# Nanobody substitutions against a DUF1642 domain-containing protein

The target is a DUF1642 domain-containing protein from Eubacteriales.

Target sequence: MDKAWLEQKIKECESARPEIEKILRNKLHLDDKEFEKIMDCLESPCYTTAIQELNMVLIMKYVDDSTKTYEEYKELSELTGIEELFYKYTKKNWIDAYLDGEPMEFDGDIIITDPCYIMKEDDDWATCAYGEDMEALGITHYMTRDTLYGDWSCTTFDTDTKEAIGEFCADAGLVSVFLLDEVLKYNPEFDYHLKNKWMVTWIKDFKGTVKFVVKHIEGYYEEDTDYWKKGDYWEDYVLEVVGHGINKVTGKPINFVGKQTGL

Starting nanobody, numbered sequentially along the chain: QVQLQESGGGLVQAGGSLRLSCAASGSVRFIERMGWYRQAPGKQRELVAAIIGKSYTRYANSVKGRFTISRDNAANTVYLQMNSLKPEDTAVYYCNVRLIITIDETRDYWGQGTQVTVSS

Predicted structure:
Amino acid sequence: MDKAWLEQKIKECESARPEIEKILRNKLHLDDKEFEKIMDCLESPCYTTAIQELNMVLIMKYVDDSTKTYEEYKELSELTGIEELFYKYTKKNWIDAYLDGEPMEFDGDIIITDPCYIMKEDDDWATCAYGEDMEALGITHYMTRDTLYGDWSCTTFDTDTKEAIGEFCADAGLVSVFLLDEVLKYNPEFDYHLKNKWMVTWIKDFKGTVKFVVKHIEGYYEEDTDYWKKGDYWEDYVLEVVGHGINKVTGKPINFVGKQTGL
Amino acid sequence: QVQLQESGGGLVQAGGSLRLSCAASGSVRFIERMGWYRQAPGKQRELVAAIIGKSYTRYANSVKGRFTISRDNAANTVYLQMNSLKPEDTAVYYCNVRLIITIDETRDYWGQGTQVTVSS
């Protein structure tokens, strides 16, 4: 990760907030509740949800004559540039998604999944996914990372043998590592989700460390698409979940990487 | 070993419908894609429809709007609903399952094929 690049992106994100506030106050004429809701979207821990909520509030306010649809709002948002400024600002709040995480120690059965799969039917996954709210559920030893977009299909590989050993999905745009015992205490029905092993990687008897690793990848489009032209530069930041440890019952190594392998 | 059990083929008049099923059993873990290919006499095998990953679907242009692929993930079963069938849809239809084996390797498995014949 290029430190100079990160510092520049942080500066760009910080400079976007005053412009966002100026547009919201001066061009859109929001009342205090509408303004507060949109400003709360800027602090949302879920990037995809924050953008959707911003879009909905702006549709309700900006196109209030009922003649516009969500798609028509998207076109207007692109013309005003508000969504681009919002994207610039929110990267500051998710800058950790571009950086390697610190390793965390785990001792017990662990699971790798999107928090939306562990949540009880009536609980709000977005409220609960971001630290403080998980503690209210009794989930206190975990790690979470935003994928910056949803709908990832992921595979967990043993890094010693290279073989696939599990799967997980990032449908709500998050990847988390939990202690299974804490999850089962919160949601005893979660056992049905383990039978759907493609949504959750389960690593039994783990003792070791787990770390989020971010890979920067880049290239150029080799052909035109609906959204890009041949020769346009692209880059992406791809999340991996890396574990190093042992099976505490057998003493055998457990070294793994979980990564995106499909959509 | 992976075994693929195909069903649902047969003879149907033009404009009719058929539903193909393919159940994967055995060492079926880490599915990268499931789908259907077809081969008419004297022609190369071609993709008809596939589900890649969890939900991304891909269709041959000749079947878009008429065929629908779906998957029962708990049963490792893929379905192809074929509506508005035409004589040119006549072919042997093959189920395909691609598994992720290692970080560097995927492996394709194929059914034995089921005949679909559309009479005019």
């Amino acid at each position: 990760m290029d430190k100079a690049w990160l510092e520049q992106k942080i500066k760009e994100c910080e400079s976007a907030r005053p412009e966002i506030e100026k547009i919201l106050r001066n061009k859109l004429h929001l009342d205090d509740k509408e303004f507060e809701k949109i400003m709360d979207c800027l602090e949302s821990p879920c990037y995809t949800t924050a953008i959707q909520e911003l879009n909905m509030v702006l549709i309700m306010k900006y196109v209030d004559d009922s003649t516009k649809t969500y798609e028509e709002y998207k076109e207007l948002s692109e013309l005003t540039g508000i969504e681009e400024l919002f994207y610039k600002y929110t990267k500051k709040n998710w800058i950790d998604a571009y950086l390697d995480g610190e390793p965390m120690e785990f001792d017990g059965d662990i699971i790798i999944t999107d928090p939306c799969y562990i949540m009880k039917e009536d609980d709000d996954w977005a409220t609960c996914a971001y630290g403080e709210d998980m503690e209210a559920l009794g989930i206190t030893h975990y790690m979470t990372r935003d994928t910056l977009y949803g709908d990832w299909s992921c595979t967990t590989f043993d890094t010693d043998t290279k073989e696939a050993i599990g799967e997980f999905c990032a449908d709500a745009g998050l990847v988390s590592v939990f202690l299974l015992d804490e999850v089962l205490k919160y949601n005893p029905e979660f056992d049905y989700h383990l039978k759907n092993k493609w949504m959750v990687t389960w690593i039994k008897d783990f003792k070791g460390t787990v770390k989020f690793v971010v890979k920067h990848i880049e290239g150029y489009y080799e052909e035109d698409t609906d959204y890009w032209k041949k020769g346009d530069y692209w880059e992406d930041y791809v999340l991996e979940v890396v574990g190093h440890g042992i099976n505490k019952v057998t003493g055998k190594p457990i070294n793994f990487v979980g990564k995106q392998t499909g959509l | 070993q992976v075994q693929l059990q195909e069903s649902g083929g047969g003879l149907v008049q033009a404009g009719g419908s058929l539903r193909l099923s393919c159940a994967a059993s055995g060492s079926v873990r880490f599915i990268e894609r499931m789908g259907w290919y077809r081969q008419a006499p004297g022609k190369q095998r071609e993709l008809v429809a596939a589900i890649i990953g969890k939900s991304y679907t891909r269709y041959a242009n000749s079947v878009k709007g008429r065929f629908t692929i779906s998957r029962d993930n708990a049963a490792n079963t893929v379905y192809l609903q074929m509506n508005s069938l035409k004589p040119e849809d006549t072919a042997v239809y093959y189920c395909n399952v691609r598994l992720i084996i290692t970080i560097d390797e995927t492996r394709d498995y194929w059914g034995q094929g089921t005949q679909v014949t559309v009479s005019s």

All structures and outcomes here are computed predictions, unverified by measurement.

## 1. F30M and I100L

Could you say whether F30M with I100L is a favourable change for binding?

Result: No, it is predicted to be strongly unfavourable, and the starting sequence remains the working design.

The binder's Phe30, in CDR1, lies against target Ala164, Ile165, Gly166 and Glu167. Its Ile100, in CDR3, meets target Thr155, Phe157 and Thr261. The variant cannot be placed reliably on the target. Both replacements are hydrophobic, so shape may matter at one or both positions.

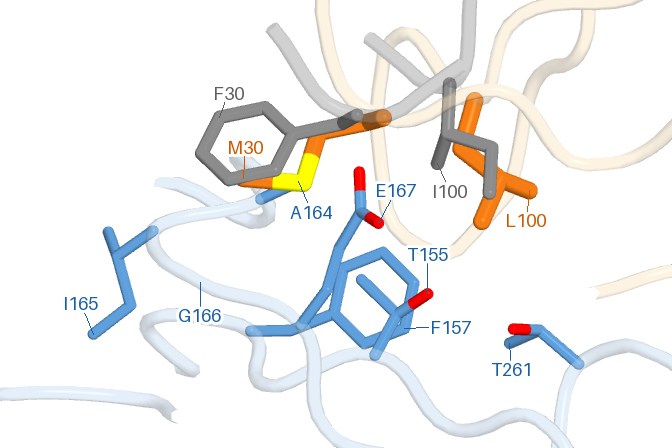
F30M and I100L near target Phe157 and Ala164 to Glu167, with old side chains gray, new ones orange and target residues blue. Only one of the repeated predictions is pictured each time, with dashes for its possible hydrogen bonds; the text goes by what most predictions agree on, which may be fewer bonds.

## 2. F30Q, G53P and D104G

Suppose someone swaps in F30Q, G53P and D104G. Is that an upgrade?

Result: No, it is a large predicted downgrade, and none of the three is kept.

Glutamine replaces the binder's Phe30 ring with a polar amide, proline restricts the CDR2 backbone near target Ser153, and glycine removes the CDR3 carboxylate that forms a salt bridge with target Lys162. Any of these could explain why no dependable binding arrangement emerges.

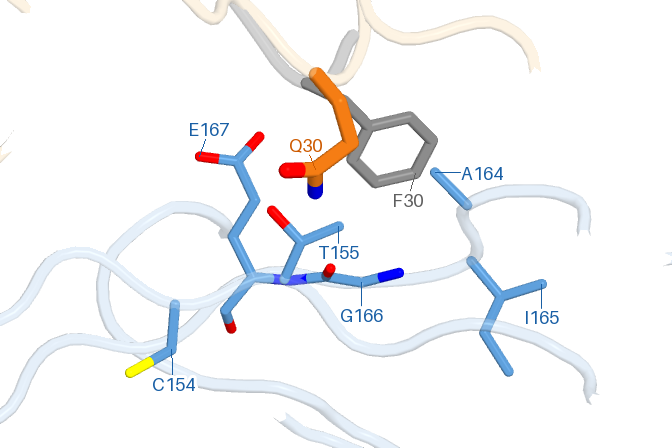
F30Q, with the variant laid onto the earlier design's pose, near target Thr155 and Ala164 to Glu167.

## 3. I100H, I101H and T102I

Are I100H, I101H and T102I together expected to enhance or reduce affinity?

Result: They are expected to reduce it sharply, so the working design stands.

In the working design's CDR3, Ile100 rests against target Phe157 and its neighbours, Ile101 makes a backbone hydrogen bond with target Ala164, and Thr102 touches target Lys162. The variant's placement is too uncertain to give new contacts. Polar histidine may suit the Phe157 surface poorly, but its effect is not isolated.

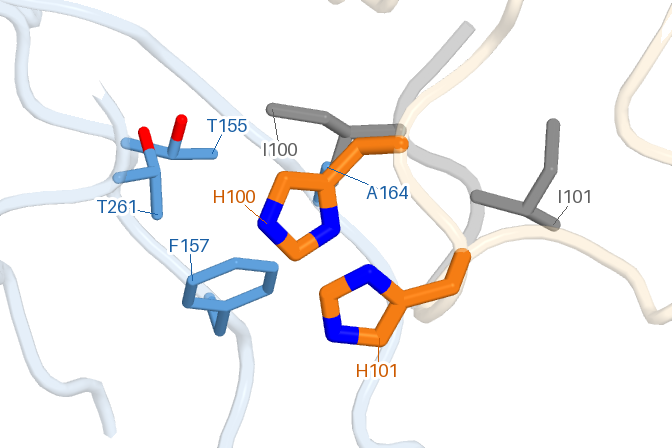
I100H and I101H, with the variant laid onto the earlier design's pose, near target Thr155, Phe157, Ala164 and Thr261.

## 4. I31V

Would I31V be a step backward for this binder?

Result: No, the prediction is more like standing still, and Ile31 stays.

Either side chain at this CDR1 position only grazes target Glu167, so trimming a methyl group probably takes little from the interface.

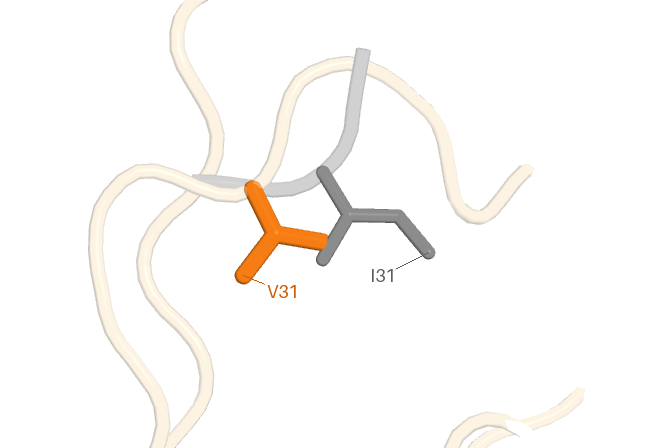
I31V, with no target residue close enough to be drawn.

## 5. K54G and I100V

Is K54G with I100V a favourable change for binding the target?

Result: Yes, it is predicted to be favourable, and this variant becomes the working design.

The binder's Lys54, in CDR2, forms a salt bridge with target Asp171, hydrogen-bonds to target Tyr117 and touches target Trp198. Glycine gives these up, keeping the backbone hydrogen bond to target Ser153. The smaller binder Val100 retains only the contact with target Phe157.

The binder also shifts. Its Glu32 reaches target Gly262, and its Tyr56 settles against target Trp152 and hydrogen-bonds to that residue's backbone, while its Ile101 loses the bond to target Ala164. The new seating may outweigh the losses, though this variant alone cannot credit either substitution.

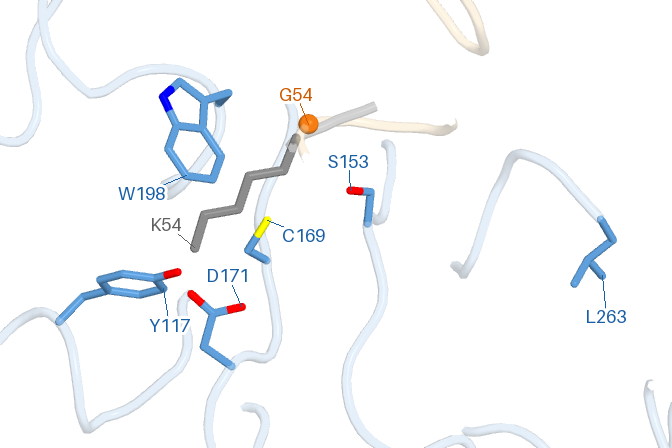
K54G near target Tyr117, Ser153, Asp171 and Trp198.

## 6. Y59S

Suppose Y59S is swapped in. Is that an upgrade for binding?

Result: No, it is modelled as more of a wash, and Tyr59 stays.

Tyrosine and serine at this CDR2 position both make only glancing contact with target Asp224 and Thr225, so the ring seems to add little. Elsewhere, binder Asn73 gains contact with target Trp198, and binder Gly54 loses its bond to target Ser153.

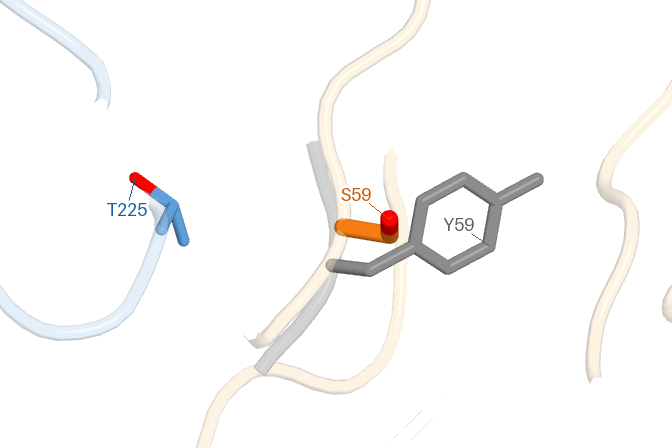
Y59S beside target Thr225.

## 7. F30H and T102E

Is F30H with T102E expected to be affinity-enhancing or affinity-reducing?

Result: The pair is expected to be strongly reducing and is not carried forward.

The variant finds no convincing position on the target, so explanations are tentative. Histidine offers a smaller, more polar ring to target Ala164 through Glu167. Glutamate at binder position 102 could in principle pair with target Lys162, which the threonine touches, but any such benefit fails to rescue the combination.

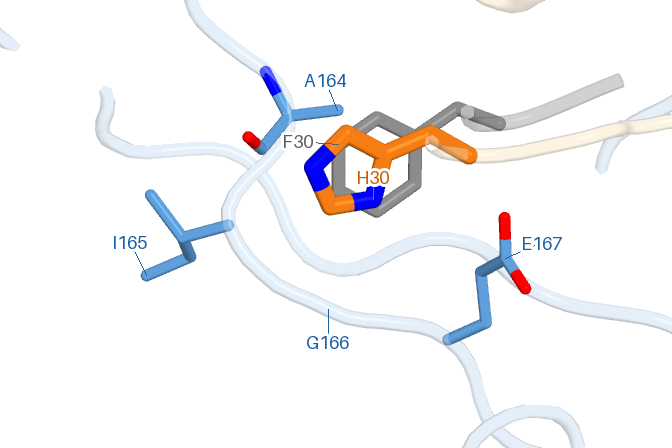
F30H beside target Ala164, Ile165, Gly166 and Glu167.

## 8. E32Q

Would E32Q be a step backward?

Result: Yes, predicted binding worsens, and Glu32 stays.

The binder's Glu32, in CDR1, rests against target Gly262. Glutamine, whose amide can donate a hydrogen bond, instead contacts target Thr261 and bonds to its backbone. The binder shifts, bringing its Ile52 and Tyr56 against target Leu263, while that tyrosine loses its hold on target Asp151 and Trp152. The local gain appears to cost a better CDR2 arrangement.

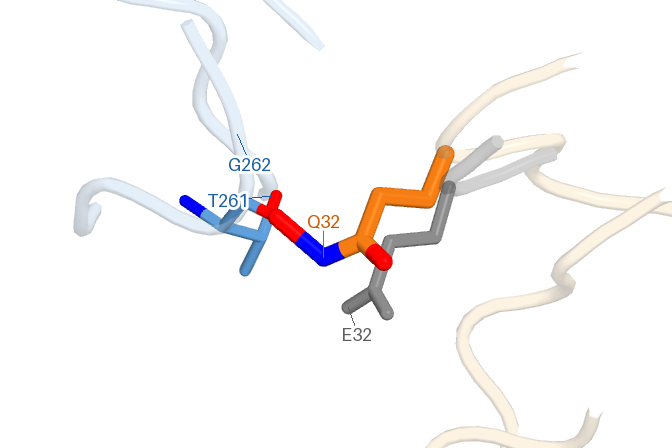
E32Q beside target Thr261 and Gly262.

## 9. F30Y

Could you say whether F30Y favours binding?

Result: It is predicted to be neutral, neither favourable nor harmful, and Phe30 stays.

Tyrosine covers the same target stretch, Ala164 to Glu167, suggesting that the shared aromatic ring does the work. Elsewhere, binder Tyr37 and Leu47 gain contacts with target Glu223, and binder Arg58 with target Trp228, while binder Asn61 loses a backbone hydrogen bond with target Asp224.

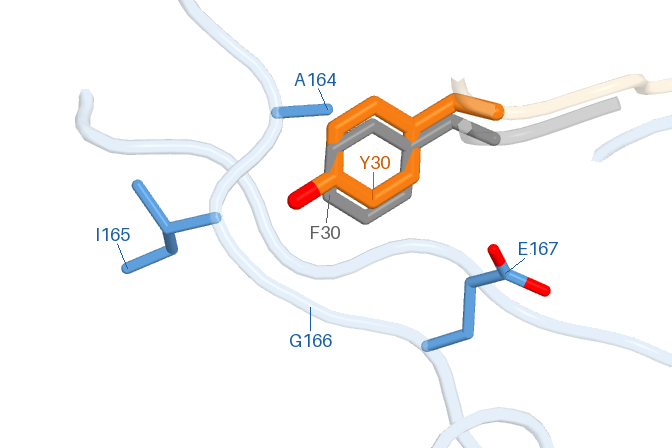
F30Y beside target Ala164 to Glu167.

## 10. R33P and G53K

Suppose someone introduces R33P and G53K. Is that an upgrade?

Result: No, it is a severe computed downgrade, and neither is kept.

The binder's Arg33 has no lasting target contact, and its Gly53 only brushes target Ser153. Those contacts do not explain the result, and the variant's placement is unreliable. Proline may distort CDR1, or lysine may crowd CDR2.

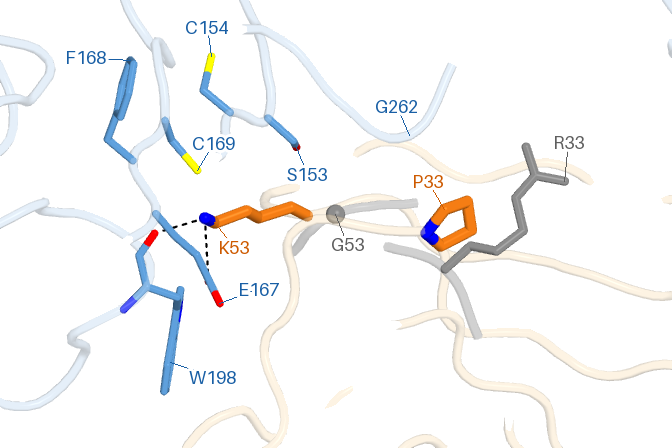
R33P and G53K near target Ser153, Glu167, Trp198 and Gly262.

## 11. V100I

Is V100I expected to enhance or reduce affinity?

Result: It is expected to enhance it, and Ile100 returns to the working design.

Valine reaches only target Phe157, whereas isoleucine also meets target Thr155 and Thr261. The extra methyl group probably fills this patch better, although binder Gly54 loses its bond to target Ser153. The working design now differs from the start only by K54G, which points to that substitution as the source of the gain in variant 5.

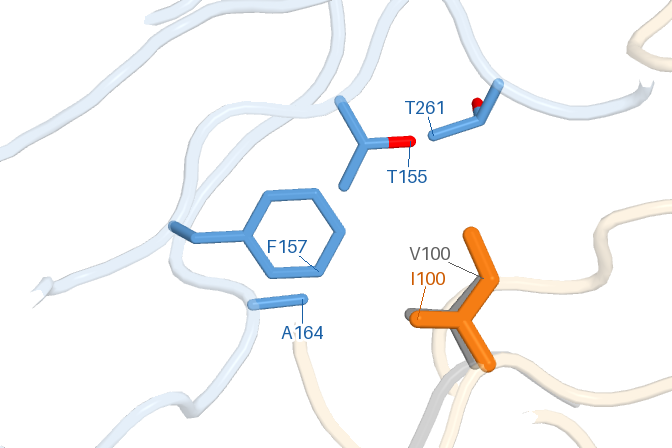
V100I near target Thr155, Phe157, Ala164 and Thr261.

## 12. F30P

Would F30P set this binder back?

Result: Yes, modelled binding worsens greatly, and Phe30 stays.

Proline leaves target Ala164 through Glu167 and touches target Trp198 instead. Binder Ile31 gains contact with target Glu167, but binder Glu32 parts from target Gly262 and binder Ile100 from target Thr155. This single substitution shows that position 30 matters, probably through its broad aromatic face, its backbone shape or both.

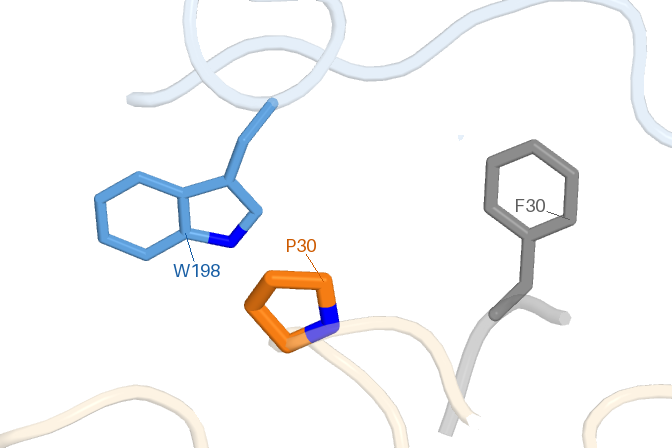
F30P, with the old binder laid onto the new pose, near target Trp198.

## 13. G54Y, Y56E and Y59R

Are G54Y, Y56E and Y59R together a favourable change?

Result: Yes, they are predicted to be favourable, and all three CDR2 substitutions join the working design.

Where glycine hardly reaches the target, binder Tyr54 lies against target Glu167 and Trp198, hydrogen-bonds to that glutamate and makes a backbone hydrogen bond to target Ser153. Binder Arg59 keeps the backbone bond with target Asp226 and adds a salt bridge to it.

Binder Glu56 still touches target Trp152 but loses tyrosine's hydrogen bond there and its contacts with target Asp151 and Ser153. Some contacts with target Thr261 and Gly262 also go. Aromatic packing and charge pairing plausibly outweigh these losses, but no single substitution can take the credit.

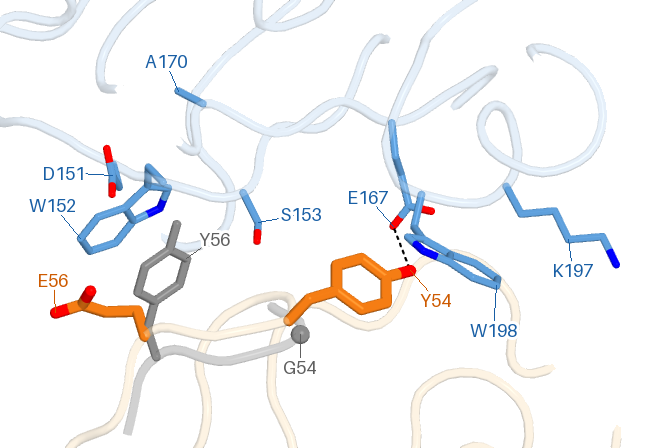
G54Y and Y56E near target Trp152, Ser153, Glu167 and Trp198.

## 14. F30L, R33F and G53I

Suppose F30L, R33F and G53I go in together. Is that an upgrade?

Result: No, it is a large predicted downgrade, and the working design is unchanged.

No trustworthy complex emerges. Leucine lacks the flat ring that binder Phe30 lays against target Ala164 through Glu167. Binder Arg33 only skims target Gly262, as binder Gly53 does target Ser153 and Thr261, so their replacements may act through crowding or loop shape. The effects cannot be separated.

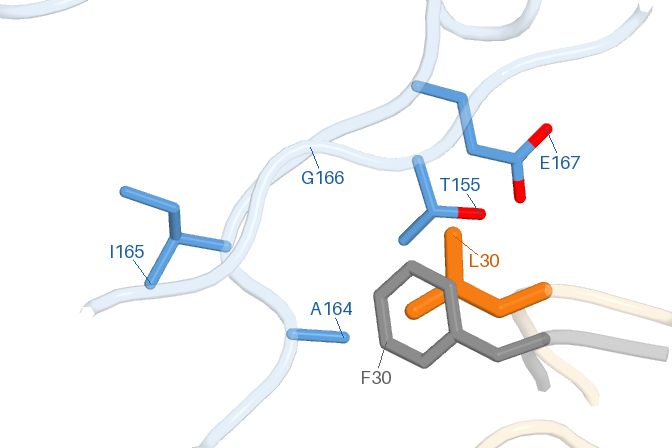
F30L near target Thr155 and Ala164 to Glu167.

## The best design and what the target wants

Variant 13 is the best overall, with a confidently modelled interface and far better predicted binding than the start. Its net substitutions are K54Y, Y56E and Y59R.

Final sequence: QVQLQESGGGLVQAGGSLRLSCAASGSVRFIERMGWYRQAPGKQRELVAAIIGYSETRRANSVKGRFTISRDNAANTVYLQMNSLKPEDTAVYYCNVRLIITIDETRDYWGQGTQVTVSS

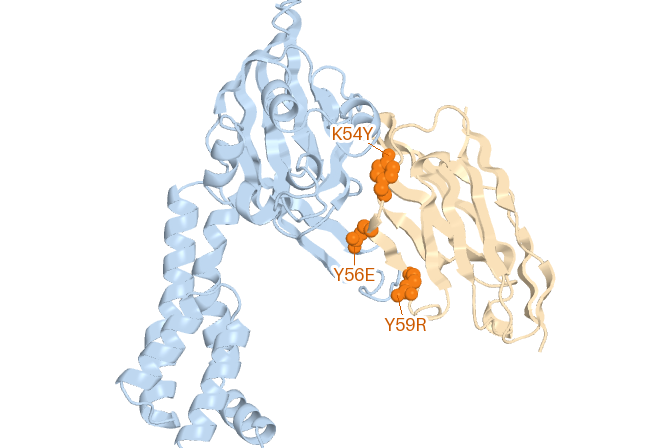
The whole final complex, with the target pale blue, the binder pale orange and side chains that differ from the start as orange spheres.

The predictions favour an aromatic ring, phenylalanine or tyrosine, at binder position 30 against target Ala164 to Glu167, and isoleucine over valine at position 100 against target Thr155 and Phe157. Nearby, binder Thr102, Ile103 and Asp104 hold target Lys162 through packing, a backbone hydrogen bond and a salt bridge, though none is tested alone.

In CDR2, they favour replacing Lys54 despite its salt bridge. The best combination sets binder Tyr54 against target Glu167 and Trp198, Glu56 against target Trp152, and the positive Arg59 against target Asp226.

They also favour keeping binder Glu32 over glutamine and avoiding proline at position 30. Other replacements for Phe30, apart from tyrosine, and changes to binder Arg33 or Gly53 call for caution, although their poor outcomes all come from combined substitutions.